# Swap by swap through a minibinder interface

Our target was a DUF4440 domain-containing protein.

Target sequence: MISTTGDEVIDLEEQGWQALSSTPEAARRFYEHILDHTAVMLLPGGLVLDNRTAILDSLSGPPWSAYQLRDPQVLHPTNDTAIVTYEATAHRDDAPTYTALTSSVYVRRTDGWKLTFHQQTPR

Starting binder: MTKKEYKELYKKQKKLAEEYAKKHGLSEKQKKRLRKFVKEQLEYGFDLAQFEKYLKEFIKKLKKQ

The predicted pose of the binder on its target:
Amino acid sequence: MISTTGDEVIDLEEQGWQALSSTPEAARRFYEHILDHTAVMLLPGGLVLDNRTAILDSLSGPPWSAYQLRDPQVLHPTNDTAIVTYEATAHRDDAPTYTALTSSVYVRRTDGWKLTFHQQTPR
Amino acid sequence: MTKKEYKELYKKQKKLAEEYAKKHGLSEKQKKRLRKFVKEQLEYGFDLAQFEKYLKEFIKKLKKQ
């Protein structure tokens, strides 16, 4: 089943980008909460972050000044699994715009949806 | 960041990558992959300290291939 607007995991992706656009401390707090026990991020430059510490340490950089998530889509392979995809566009003040096709995988736990996989593919 | 600051960051990242390439004796194929790494890290927006950390890890992986 493909779902779009209104899905909880779309809201979580928005909250993540909001945190990444606030302060490094806000980003760290959000991802400390949302990351599953095991998680992997594949980021530009062939960067593989394959544990919570590596992922959280990567959030120390300068925040985005603005972002937009376009065309979100959600797939539920099971009731406890969600795959969300979208195009992200973001920039830091006058620096060039960054654009990426983005995917995230969430798993449902007793205390909510948790992020277990994230990948950004620069366009 | 301003356009000027972005260009200065790029220059610093390229210079650092070139220094590491020379130090580790990278082949031309490895240097091509390194240039792609530099471009993508800049586009993503890692600062210089983060860039150097990930550059070291990237070069280790390149030398194992």

Every structure here was modelled, and whether a swap strengthened, weakened or preserved binding was predicted, not measured.

## Y44F and A49K

Let's begin with Y44F and A49K. The binder's Y44 lay against target L43, P44 and Y98, its backbone hydrogen-bonding to target R92, while A49 had no steady partner. The candidate came out level in the prediction, so we kept the starting design. F44 preserved those contacts, suggesting that the hydroxyl was dispensable.

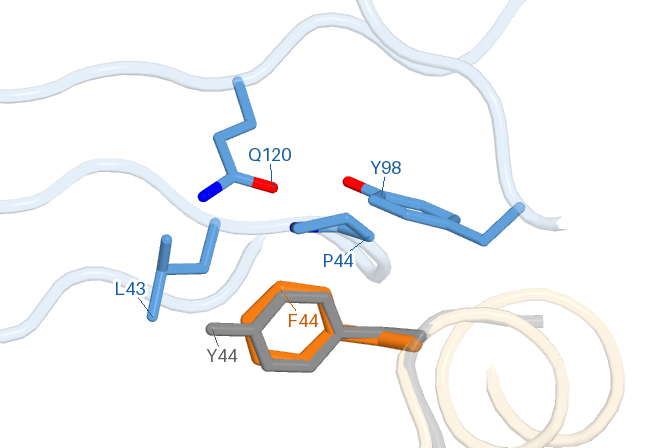
Y44F, with the old side chain gray, the new one orange, and target L43, P44 and Y98 blue. In every panel, a dashed line is a polar contact in that particular model; the discussion ignores those that don't recur across predictions.

## E40D, Y44F, F46S and F58V

Next, Y44F came with E40D, F46S and F58V. Binder E40 had touched target P44 and G45, hydrogen-bonding to the latter's backbone; F46 met target L47, and F58 grazed target G45. This candidate fell behind in the prediction. It could not be placed reliably, so contacts offered no explanation.

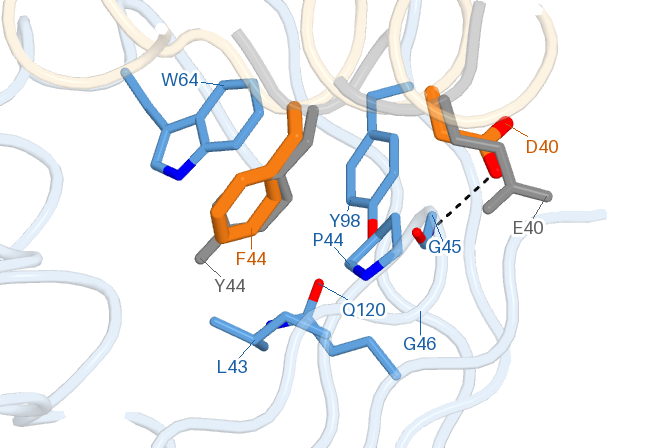
Y44F and E40D near target P44, G45 and Y98.

## Q41I

Now consider Q41I, in the binder's second helix, where glutamine hydrogen-bonded to the backbone of target P44. The prediction put it far ahead, making it the best design so far. Yet isoleucine only brushed that proline, so contacts hardly explained the gain. Perhaps a nonpolar side chain better suited the greasy surroundings of target P44 and L47.

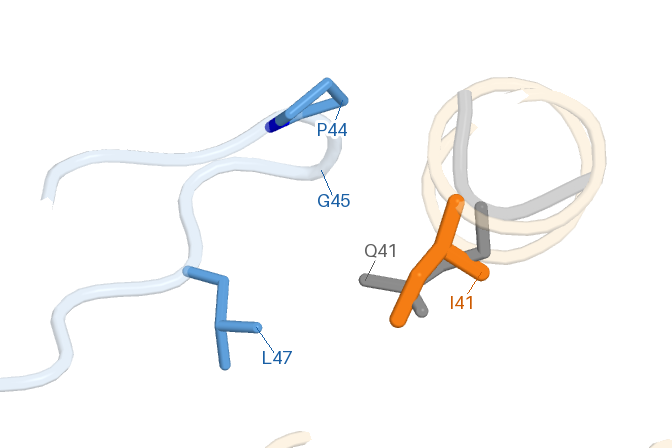
Q41I beside target P44, G45 and L47.

## E40D and Y44F

With I41 aboard, E40D and Y44F returned, altering two neighbours of target P44. The result was a predicted tie, and neither was kept. Both residues retained their contacts, so a shorter acid seemed tolerable here.

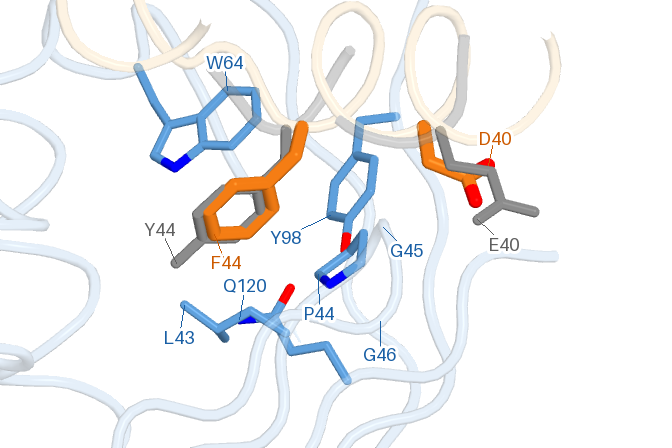
E40D and Y44F with target L43, P44, G45 and Y98.

## K32E and Y54F

K32E reversed a charge with no steady target partner, while Y54F changed a third-helix ring resting on target L47 and L49. The pair came out ahead in the prediction, and both were carried forward. F54 kept both leucines and E32 remained unengaged; binder F37 gained target L47, and Q50 settled against target S58. A less polar ring plausibly suited the leucines, though neither swap was tested alone.

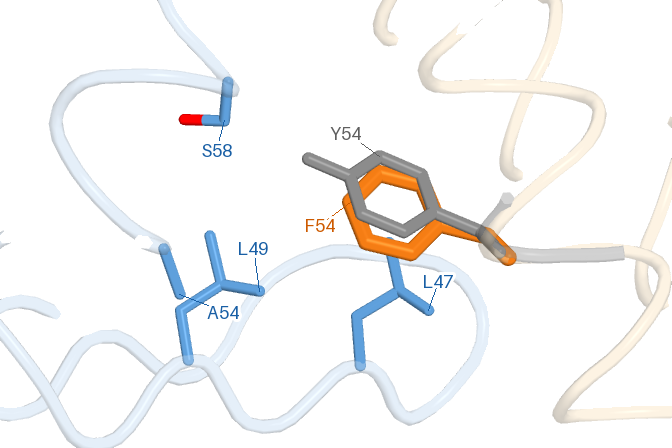
Y54F against target L47 and L49.

## Y6R

What about Y6R, in the first helix, where tyrosine leaned on target R92 and A95? It came out behind in the prediction. Arginine formed salt bridges with target D93 and D94 and hydrogen-bonded to the target's R92 backbone, but binder E40 lost target P44, and Y44 lost target Y98. That lost packing may have outweighed the charge pairing.

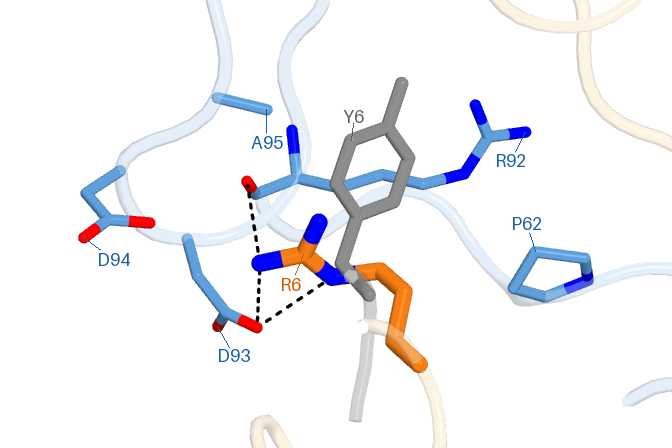
Y6R among target P62, R92, D93 and D94.

## M1S, G45D, D47Q and F54H

This candidate combined M1S, G45D, D47Q and F54H. Binder M1 had touched target P62, and G45 skimmed target G61, P62 and R92. Binder D47 hydrogen-bonded to target S60, while F54 covered target L47 and L49. The prediction left it far behind, without a dependable binding arrangement, and no single swap could be blamed.

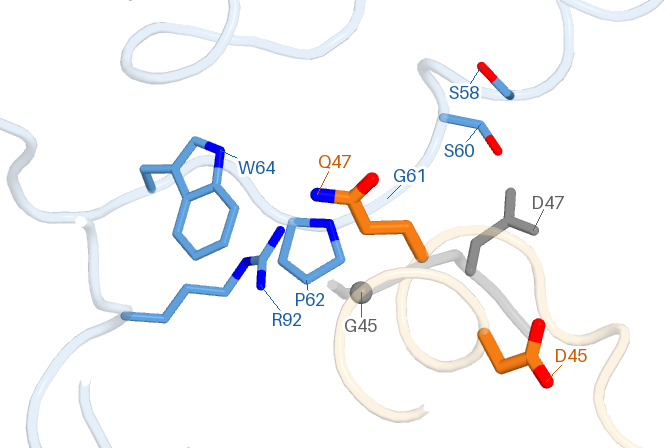
D47Q and G45D near target S60, P62 and R92.

## Y6R and K61R

Y6R again replaced the ring on target R92 and A95, now alongside K61R, at a position lacking steady contact. The pair landed far behind in the prediction. Its placement was too uncertain to tell us why.

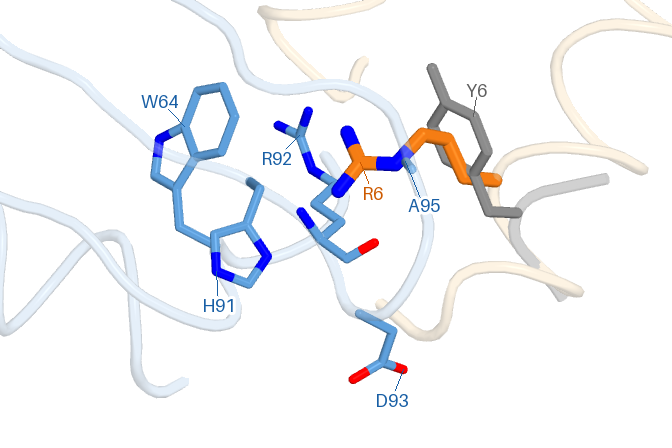
Y6R laid onto the earlier design's pose, near target R92, D93 and A95.

## K14Q, E43D, Y44F and F46P

Here Y44F, beside target P44, joined K14Q, E43D and F46P. Binder K14 had no regular partner, E43 grazed target W64, R92 and Y98, and F46 pressed against target L43, L47 and S58. The candidate drew level in the prediction and was set aside. P46 made no lasting contact, but the binder shifted: I41 met target P44, and the binder's G45 backbone hydrogen-bonded to target R92. Gains and losses may have cancelled.

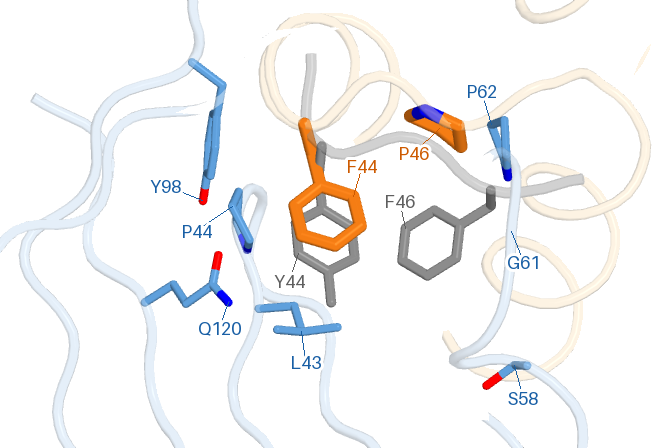
Y44F and F46P with target L43, P44, S58 and Y98.

## I41T

I41T put a smaller, more polar residue where isoleucine now rested on target L47. It trailed the best design so far by a wide margin in the prediction. Threonine merely skimmed target P44, G45 and L47, and binder F46 lost target L43, supporting the idea that this position preferred nonpolar bulk.

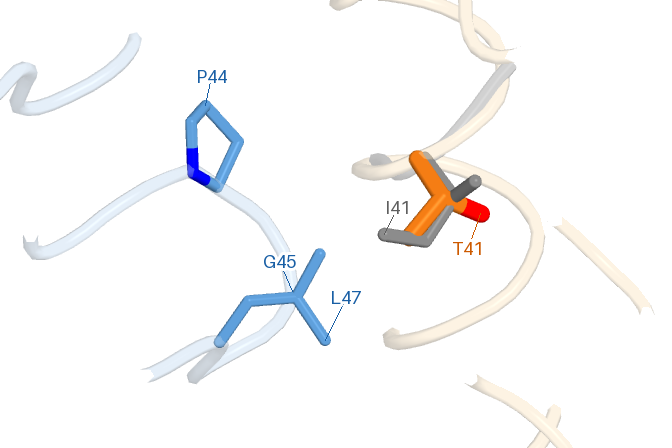
I41T beside target P44, G45 and L47.

## Y6R and K14Q

Then Y6R, at the contact with target R92 and A95, was paired with K14Q, which altered an unengaged lysine. This candidate came out far behind in the prediction, leaving no trustworthy contacts to interpret.

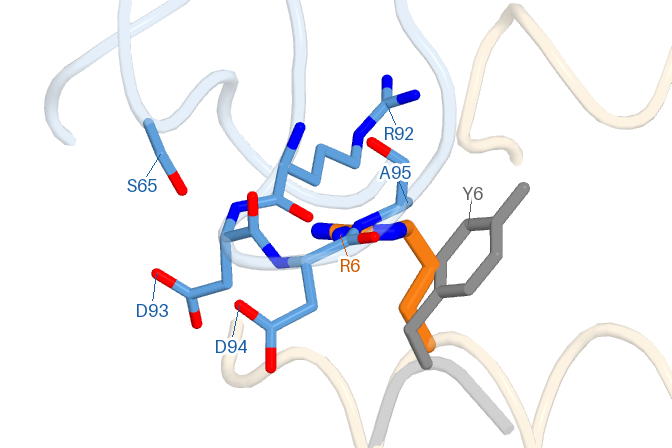
Y6R superimposed on the earlier design's pose, by target R92, D94 and A95.

## Y6R and K56E

Another pairing took the same tyrosine off target R92 and A95 through Y6R, while K56E reversed a charge with no steady partner. The prediction placed it far behind. Where it sat was unclear, as was the cause.

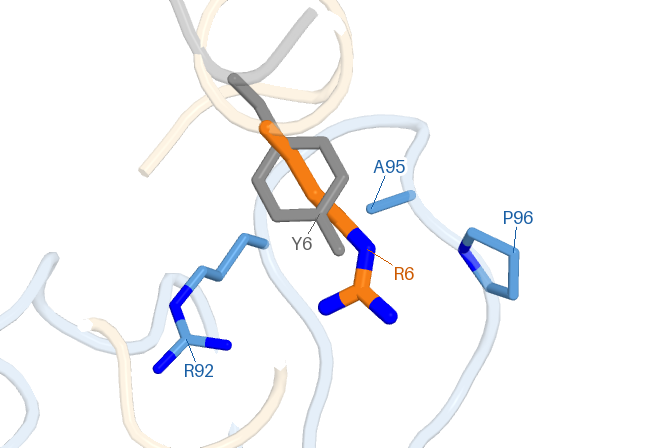
Y6R overlaid on the earlier design's pose, with target R92, A95 and P96.

## Y6R, L42F, F46P and K61R

Now take Y6R, L42F, F46P and K61R together. Binder Y6 had touched target R92 and A95, and F46 target L43, L47 and S58; L42 and K61 had no steady contacts. This combination came out ahead in the prediction and became the best design so far.

The binder shifted. R6 lay on target A95 and P96, while R61 reached target V48 and formed a salt bridge with target D50. P46 only grazed the target, and F42 stayed unengaged. As in the earlier proline candidate, I41 met target P44 and the binder's G45 backbone bonded to target R92. Perhaps a reshaped loop let both arginines fit, but the credit belonged to the whole set.

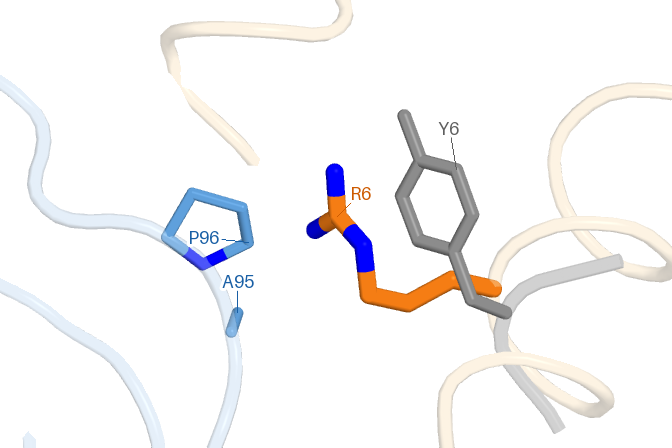
Y6R by target A95 and P96, with the old binder laid onto the new pose.

## G45E

G45E added an acidic side chain to the binder's loop glycine, whose backbone bonded to target R92. It slipped behind in the prediction. That bond survived, but binder Y44 lost target P44, and hydrogen bonds to target D94 and L59 disappeared. The loop may have depended on glycine's backbone freedom.

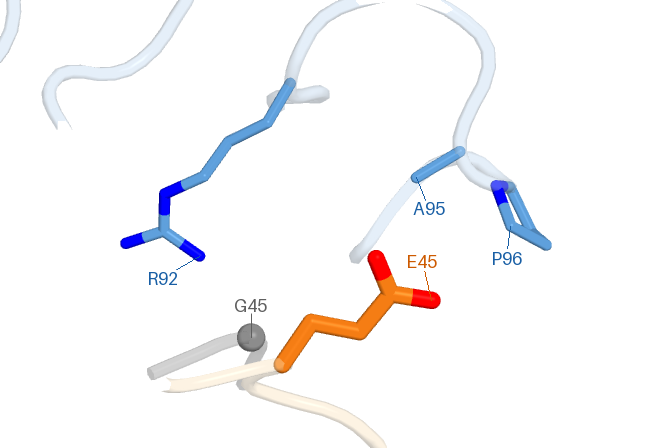
G45E near target R92, A95 and P96.

## F37Y

F37Y added a hydroxyl to the ring lying on target G45 and L47. In the prediction, it finished behind. Tyrosine kept the glycine contact but lost the leucine, possibly because a polar tip fitted this nonpolar patch poorly.

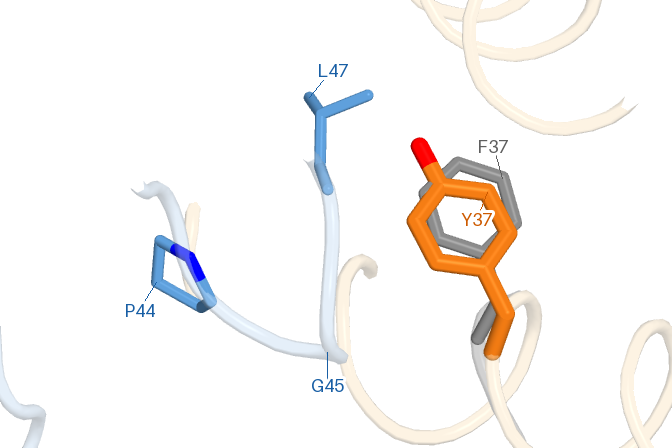
F37Y beside target P44, G45 and L47.

## F37D

F37D exchanged that same ring on target G45 and L47 for a short acid. The candidate dropped far behind in the prediction and had no reliable placement. Losing the ring and bringing charge to a greasy surface probably both hurt.

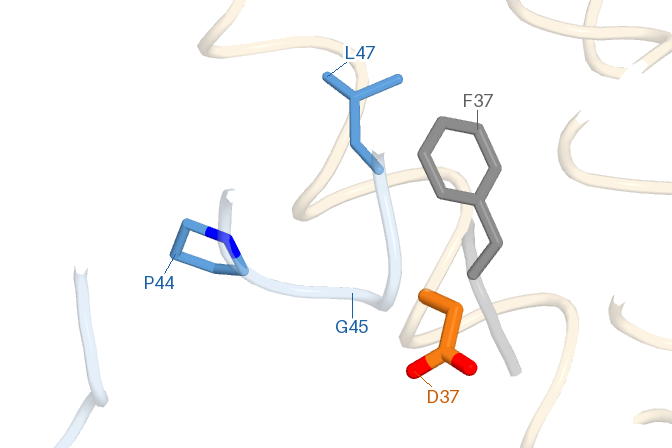
F37D with target P44, G45 and L47.

## G45Y

G45Y put a large ring on the binder glycine that bonded to target R92. It came out far behind in the prediction. Tyrosine kept the bond and added packing against target P96 and Y98, but binder R6, Q50 and K53 lost contacts with target A95, L59 and S58, respectively. As with glutamate, a side chain here seemed to disturb the wider fit.

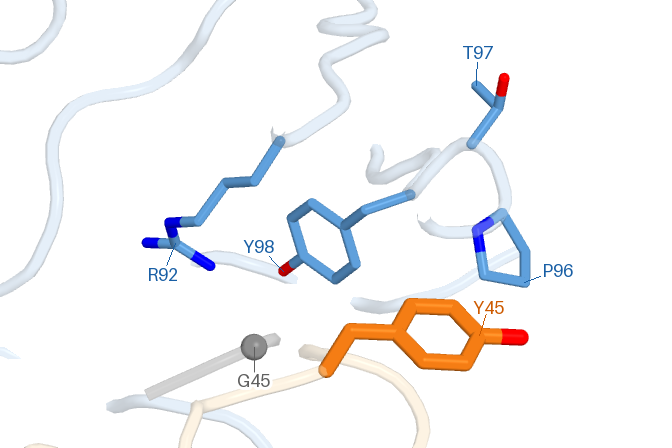
G45Y near target R92, P96 and Y98.

## Y6R, K32E, Q41I, L42F, F46P, Y54F and K61R together

The overall best carried these swaps and came out far ahead of the start in the prediction, with a confidently modelled interface.

Its sequence: MTKKERKELYKKQKKLAEEYAKKHGLSEKQKERLRKFVKEIFEYGPDLAQFEKFLKEFIKRLKKQ

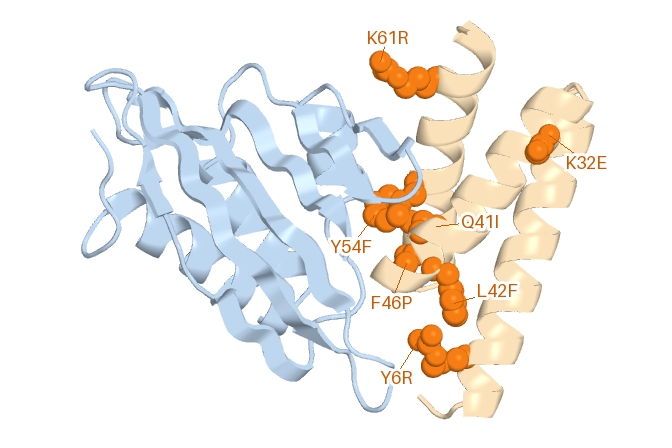
The final complex, with the target pale blue, the binder pale orange and the swapped side chains as orange spheres.

So what did this target want? The predictions favored nonpolar cover over the target stretch from L43 to L47, supplied by binder F37, I41, F54, F58 and an aromatic ring at position 44. They also favored glycine at binder position 45, whose backbone bonded to target R92. Around that core, binder Q50 and K53 hydrogen-bonded to the target backbone from D57 to L59, and R61 paired with target D50.

The predictions argued against polar residues at binder positions 37 and 41, and against glutamate or tyrosine at 45. They favored binder R6 and R61 only in company with F42 and P46, and tended to penalize a new salt bridge or ring contact when the surrounding fit suffered.